A methionine, its flexible, greasy side chain set among polar neighbours on a helix, marks the binding site on the flagellar protein FliT from Alkalibacterium. Every structure and binding outcome here comes from computation, not experiment.

Target: MTPSTNTIYILKKEHLQEMLDRLVNWDQSADSAQEVLDQNQATIEEIIELDKELSPDELSNFTENNRQLIEQVISVQEQLITIIKKESHELSKQMKQVNKRDKVVSHYMEKEESLFVDREV

Starting minibinder: MRFNFLRFLRAARRAKIRYKRSGGDDDDEVREDALSLFEEFIDLNDEQLDSAQRRLRAVFGRHQ

Here is the predicted structure of the unmutated complex.
């Protein structure tokens, strides 16, 4: 049984809302970010399959009628990705600073395991 | 996207701590190699994140 265009629109909107709900409820931890992104990718694949049943005019109609929701999903996911990239690059900077600091400490024969690094959460 | 960010970030943080504690010995070349591999890993992760965002934008026909 082939679903109607209206049924497909309802499903697509529900998928977009699910993606937005996951993004909005993200607790800003790297652990849950992976789950959110993996689930949103699976939902995108479902949307792609639904889109195969729609004409170009029907696709355009959906986009125009749901533009705000679509843009919100795109924007919030971009914000999540930006946060994850920041964390990754900050960790890279900290590793480079440790290497630079170790050269200076080695020169003065002072070696310490700094607890300051362990306070990062 | 099947990359495990949690294990990646935990491994990177532990490698930083171990690498810091090994500083000042004869393994400086090994430490520089480990930092280089970690930076390459970060670049791969960034590409996976960018690819996910590109796919989302493409589904709705947005390029901007």

Each candidate adds substitutions to the baseline, the best binder so far. They carry forward only if it becomes the new baseline.

## Candidate 1

After F8N, D46S and A52S, does the binder bind more or less avidly?

Result: Less avidly, the prediction suggests. On binder helix 2, Asp46 rests against target Lys85 and hydrogen-bonds to His89, whereas serine only grazes Lys85. That loss may be responsible, since positions 8 and 52 make little contact, though the binder also shifts.

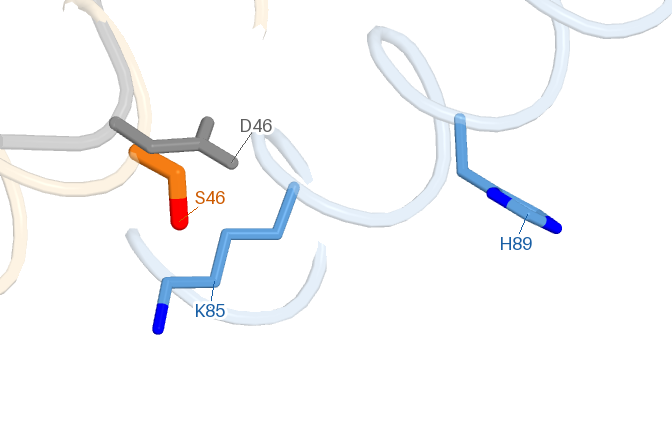
D46S, with the old side chain gray, the new one orange, and target Lys85 and His89 blue. Throughout, dashed lines are the polar contacts of just the one model drawn; only those that persist from model to model count as bonds in the text.

## Candidate 2

For R10L with I17L, in which direction does binding change, if any?

Result: No directional change is predicted. Neither helix 1 position holds the target steadily, before or after, so the leucines apparently find nothing to grip.

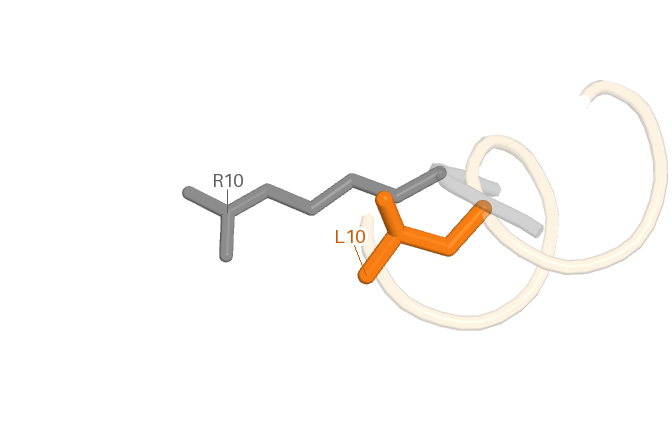
R10L, with the old binder overlaid on the new pose.

## Candidate 3

What happens to affinity when I17E, L35M and F38N are introduced?

Result: Predicted affinity holds steady. Position 35 trades target Met95 and Asn99 for Lys96, position 38 keeps Met95 but loses Leu91 and Ser92, and position 17 stays unengaged. New packing elsewhere in the shifted pose may compensate.

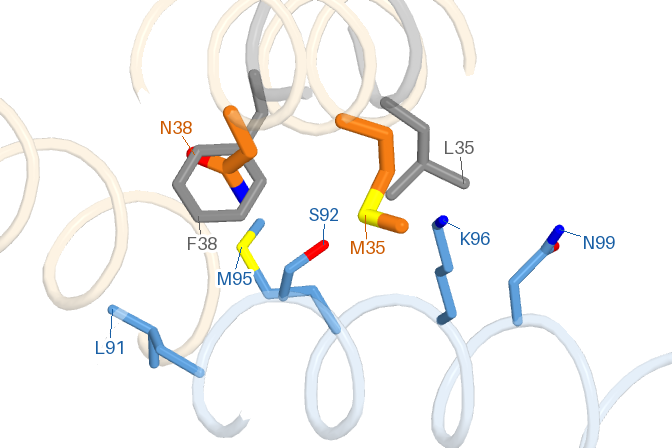
F38N and L35M beside target Leu91, Met95 and Lys96.

## Candidate 4

After I42H, D50E and R55K, does binding go down?

Result: Yes, modelled binding goes down. Binder Glu50 and Lys55 preserve the salt bridges to target Lys85 and Glu45, and histidine at 42 adds target His89. The binder moves and its Asp46 stops packing against target Lys85, but the contacts offer no clear explanation.

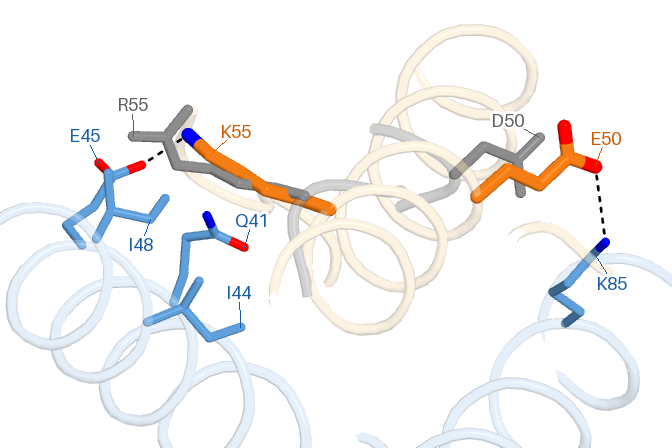
R55K and D50E near target Glu45, Ile48 and Lys85.

## Candidate 5

Does the F3L, R21M variant gain or lose affinity against the baseline?

Result: Neither; computed affinity is conserved despite a shifted pose. Either side chain at loop position 3 merely brushes target Gln34, and position 21 has no lasting partner.

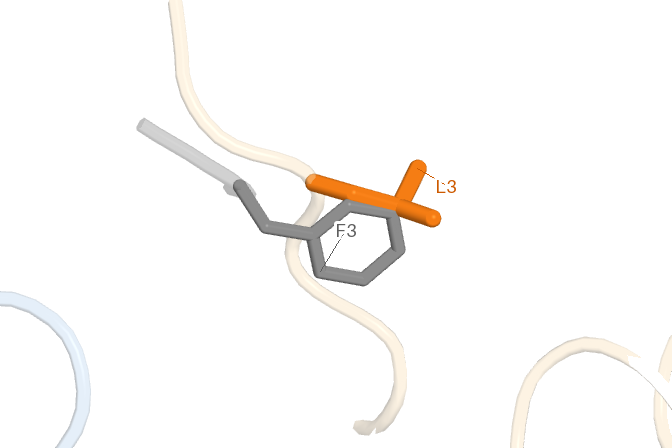
F3L, with no target residue close enough to draw.

## Candidate 6

With A52V, Q53I and R55Q, is binding more or less avid?

Result: Far less avid, by prediction, and no reliable pose emerges. In the baseline, binder Gln53 hydrogen-bonds to target Gln77 and the Ile74 backbone, which an isoleucine side chain cannot do. R55Q removes the charge that pairs with target Glu45, and A52V adds bulk near target Gln41. Any of these could contribute.

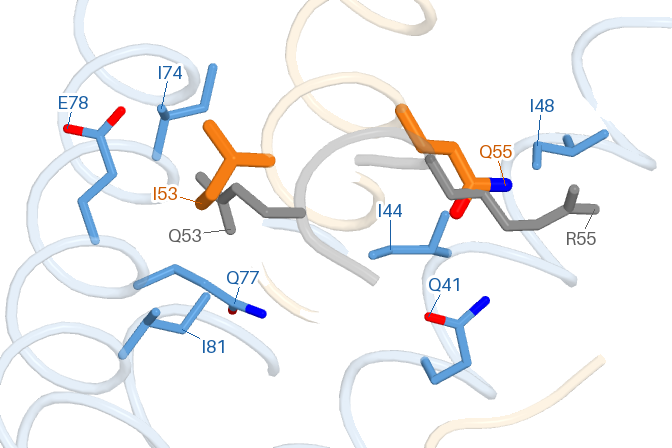
Q53I and R55Q with target Ile44, Ile74 and Gln77.

## Candidate 7

Which way, if any, does binding move with L35F, N45F and R62M?

Result: Upward: predicted binding improves, making this the baseline. Binder Arg62 pairs with target Glu71 but sits near the like-charged Arg67; methionine lies against both, plus Ile70 and Ile74. At 45, phenylalanine turns glancing contact into packing with target Gln34, Ile84 and Ser88, while at 35 it retains Met95. The pose shifts, and binder Leu6 engages target Ala30 and Gln34. Added packing and relieved repulsion plausibly help, though no substitution is isolated.

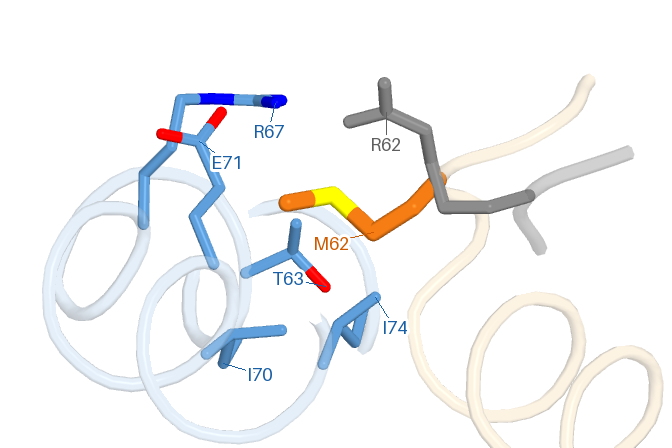
R62M among target Arg67, Ile70, Glu71 and Ile74.

## Candidate 8

What becomes of affinity with N4Q, F35L and E39D?

Result: Modelled affinity holds steady. Position 4 loses its hydrogen bond to target Gln34, position 35 moves from target Met95 to Val105, and the shorter acid at 39 still pairs with target Lys96. The repositioned binder seems to exchange comparable contacts.

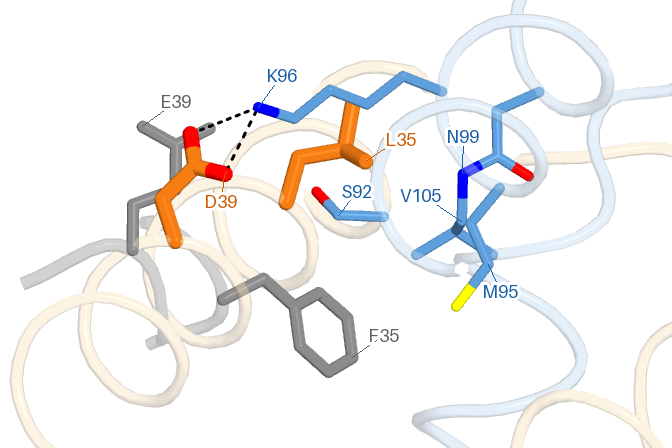
E39D and F35L near target Met95, Lys96 and Val105.

## Candidate 9

Does binding drop after F5I, R7E and R57N?

Result: Yes, it is predicted to drop. Binder Glu7 brings negative charge near target Asp31, and Asn57 lacks arginine's salt bridge to target Glu78. These electrostatic costs may outweigh the new packing of binder Ile5 against target Gln34.

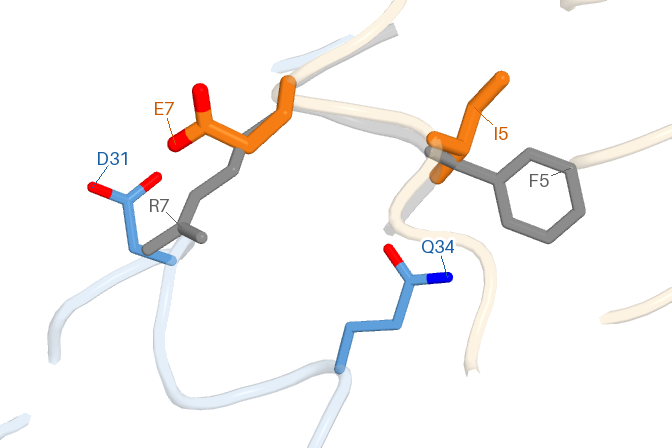
F5I and R7E beside target Asp31 and Gln34.

## Candidate 10

Is affinity gained or lost with R7K, R13V and R21E?

Result: Predicted affinity is gained, and this becomes the baseline. On helix 1, Val13 gives up arginine's hydrogen bond to target Gln94 but keeps Leu91 and Met95, a greasy patch that may suit a compact nonpolar residue. Positions 7 and 21 lose only faint contacts, while binder Lys20 gains a salt bridge to target Asp102. The credit cannot be divided.

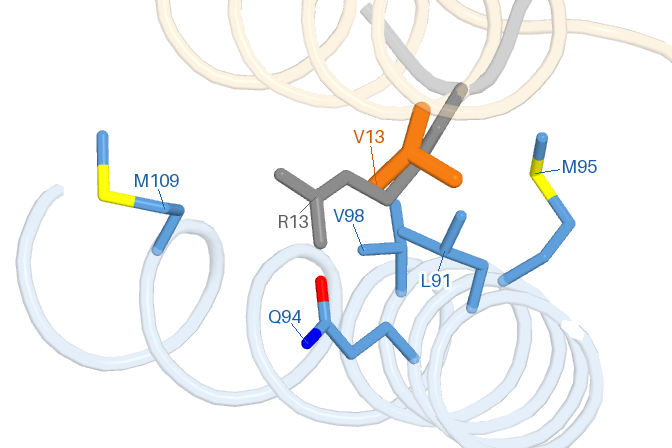
R13V facing target Leu91, Gln94 and Met95.

## Candidate 11

After V30A, F38V and L49V, does the binder hold on more or less avidly?

Result: Less avidly, as modelled. Valine at 38 reaches target Met95 but no longer Leu91, a possible cost of its smaller size. Valine at 49 keeps target Ile84 and swaps Lys85 for Leu37 and Ile81. Position 30 remains outside the interface.

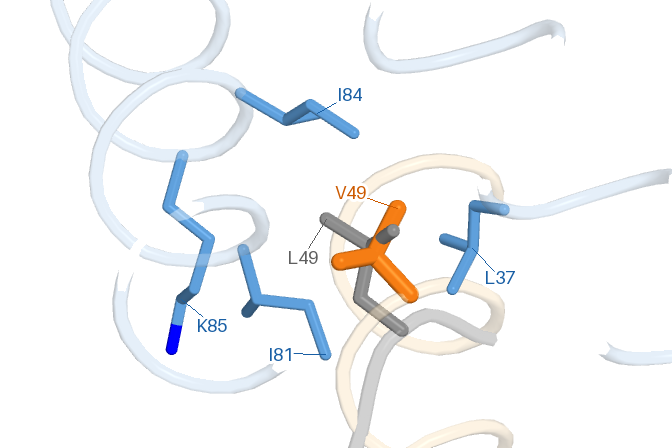
L49V among target Leu37, Ile81, Ile84 and Lys85.

## Candidate 12

For D50E, Q53S and L56Y, what is the direction of any change?

Result: Downward: predicted binding deteriorates sharply. Serine at 53 still bonds to target Glu78 but loses Ile74, Gln77 and Ile81, probably for lack of reach. Tyrosine at 56 leaves target Ile44 and Ile74 and meets Met19, suggesting a poor fit in leucine's pocket. Position 50 keeps its salt bridge.

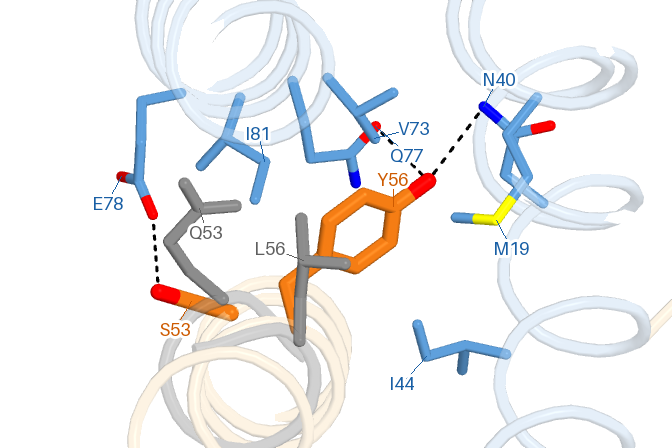
L56Y and Q53S with target Met19, Ile44, Gln77 and Glu78.

## Candidate 13

How does affinity respond to F5S and R31A?

Result: Computed affinity falls. Binder Arg31 lies against target Asn99 and pairs with Asp102, while alanine just skims Met95. Position 5 exchanges a backbone hydrogen bond with target Gln34 for a bond to Asp31. The binder shifts, perhaps because both helices lose a tether.

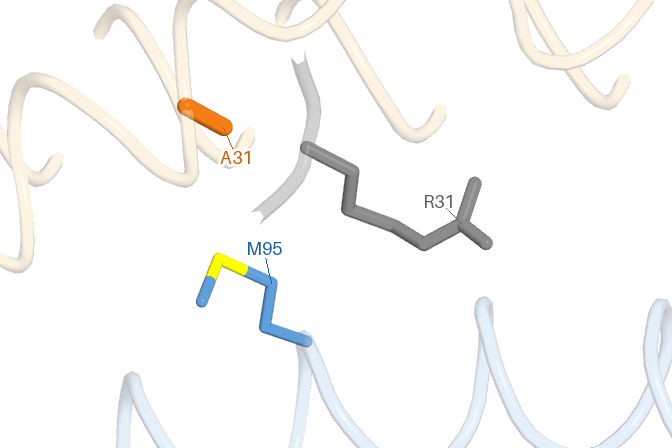
R31A near target Met95, with the old binder overlaid on the new pose.

## Candidate 14

Do L6K, F38Y and R57K lower binding?

Result: Yes, predicted binding drops steeply. Binder Leu6 nestles among target Ala30, Ile84, Glu87 and Ser88; lysine abandons them, possibly because its charge is costly to bury. Tyrosine at 38 replaces packing against target Leu91 with hydrogen bonds to the backbone there, and lysine at 57 loses the salt bridge to target Glu78.

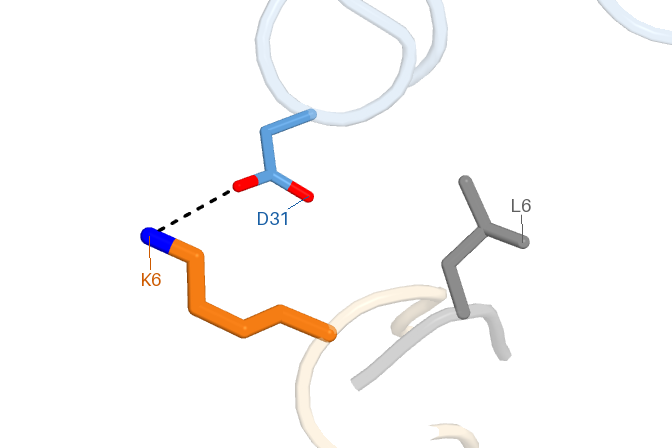
L6K near target Asp31, with the old binder superimposed on the new pose.

## Candidate 15

Does the V13Q, F38L, V59I variant gain or lose affinity?

Result: It loses a great deal of predicted affinity. Positions 13 and 38 both keep target Met95 but release Leu91, and glutamine's new hydrogen bond to target Gln94 apparently cannot make up for that. Position 59 contacts target Ile48 either way.

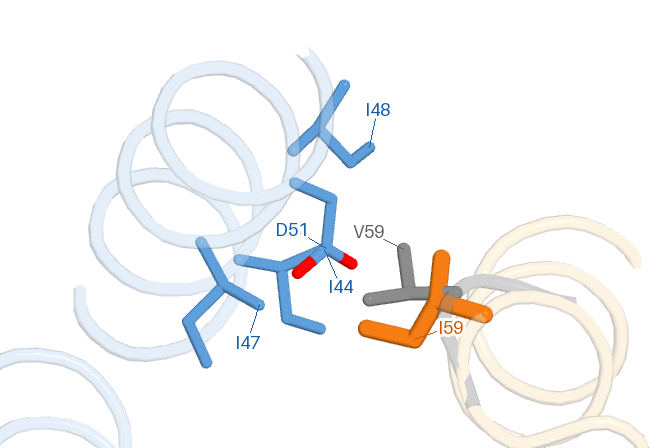
V59I beside target Ile44, Ile47 and Ile48.

## Candidate 16

Following V13A and L56Y, is binding more or less avid?

Result: Far less avid, according to the prediction. Alanine at 13 falls short of target Leu91. Tyrosine at 56 hydrogen-bonds to the target backbone at Asn40 and Gln41 but leaves Val73 and Ile74. Both Tyr56 candidates fare badly, which hints that the ring is too large, although neither tests it alone.

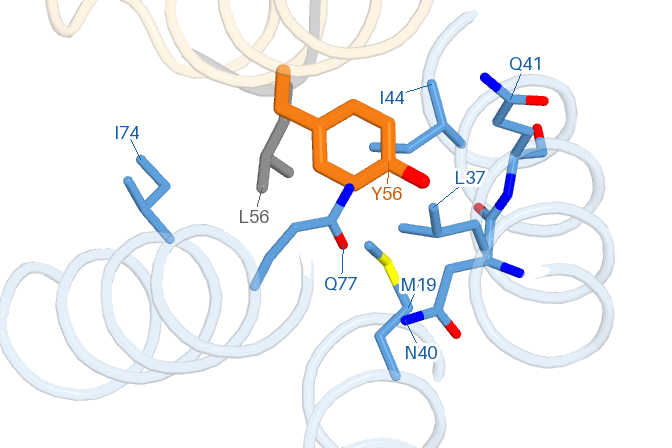
L56Y among target Met19, Asn40, Gln41 and Ile44.

## Candidate 17

In which direction, if any, do F5Q and H63P move binding?

Result: Upward: modelled binding improves, giving a new baseline. Binder Gln5 keeps the backbone hydrogen bond to target Gln34 and adds one through its side chain, a natural pairing of amides. Loop position 63 makes no stable contact, though proline could help by stiffening the tail.

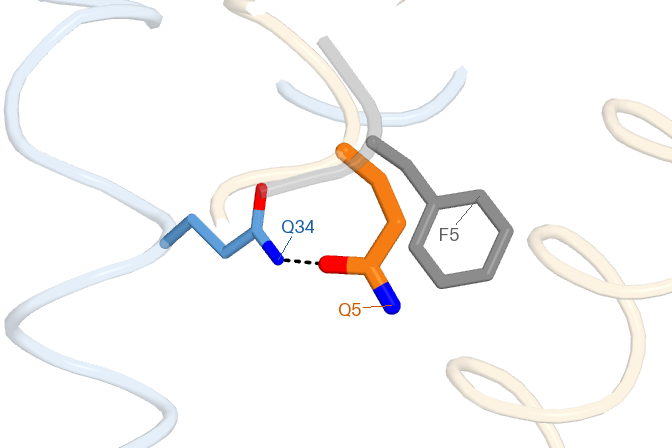
F5Q beside target Gln34.

## Candidate 18

What happens to affinity with L9F and F38G?

Result: Predicted affinity falls heavily. Phenylalanine at 9 loses leucine's contact with target Ser88, and glycine at 38 has no side chain to offer target Leu91 and Met95. Glycine may also loosen helix 2.

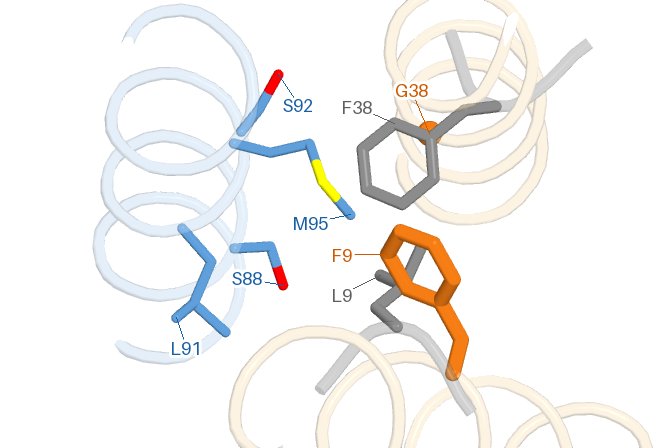
L9F and F38G with target Ser88, Leu91 and Met95.

## Candidate 19

After N4L, F38I and R55Q, does binding decline?

Result: Yes, computed binding declines. Isoleucine at 38 misses target Leu91, and glutamine at 55 trades the salt bridge with target Glu45 for contacts with Gln41, Ile44 and Ile48. Binder Leu4 gains a backbone hydrogen bond to target Gln34, but binder Gln5 loses its bonds there. Each loss may matter.

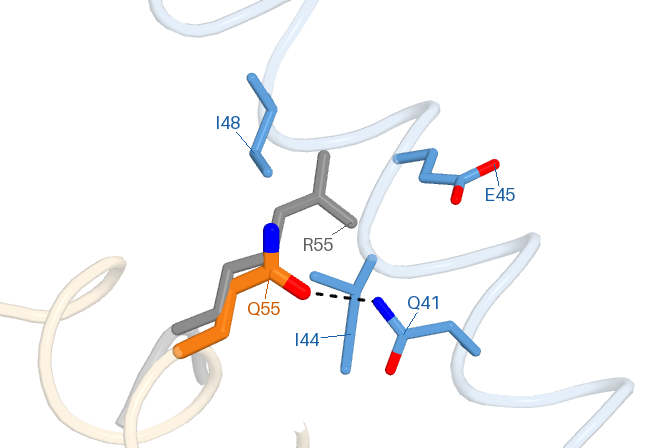
R55Q near target Gln41, Ile44, Glu45 and Ile48.

## What the target favors

Candidate 17 is the overall best, carrying F5Q, R7K, R13V, R21E, L35F, N45F, R62M and H63P. It is predicted to bind far better than the start, through a confidently modelled interface.

Final binder: MRFNQLKFLRAAVRAKIRYKESGGDDDDEVREDAFSLFEEFIDLFDEQLDSAQRRLRAVFGMPQ

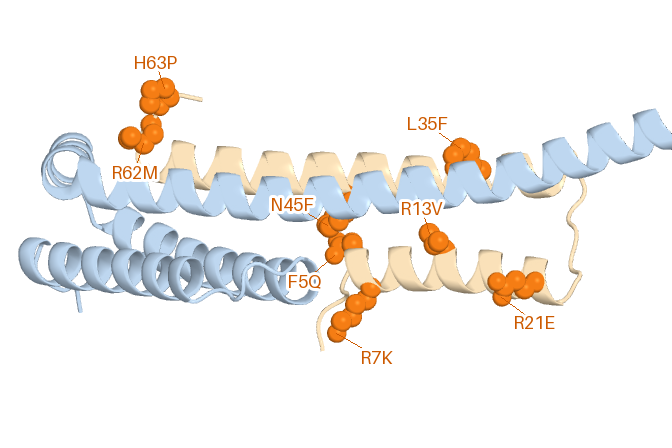
The final complex, with the target pale blue, the binder pale orange and the changed side chains as orange spheres.

The predictions favor nonpolar side chains along both binder helices. Binder Val13 and Phe38 cover target Leu91 and Met95, while binder Leu6 and Phe45 meet target Ile84 and Ser88. Further along, binder Leu56, Val59, Phe60 and Met62 line the surface around target Ile44, Ile48, Ile70 and Ile74.

Around this core, they favor matched polar partners: glutamine at 5 for target Gln34, glutamine at 53 for target Gln77 and Glu78, positive charges at 10, 20 and 55 for target Asp31, Asp102 and Glu45 respectively, and an acid at 50 for target Lys85.

They disfavor candidates with lysine at 6, an acid at 7, tyrosine at 56, or replacements for binder Gln53. Phe38 also looks worth keeping: its replacement is tolerated only in Candidate 3, on the starting baseline. Because substitutions always arrive in groups, each of these preferences remains an inference.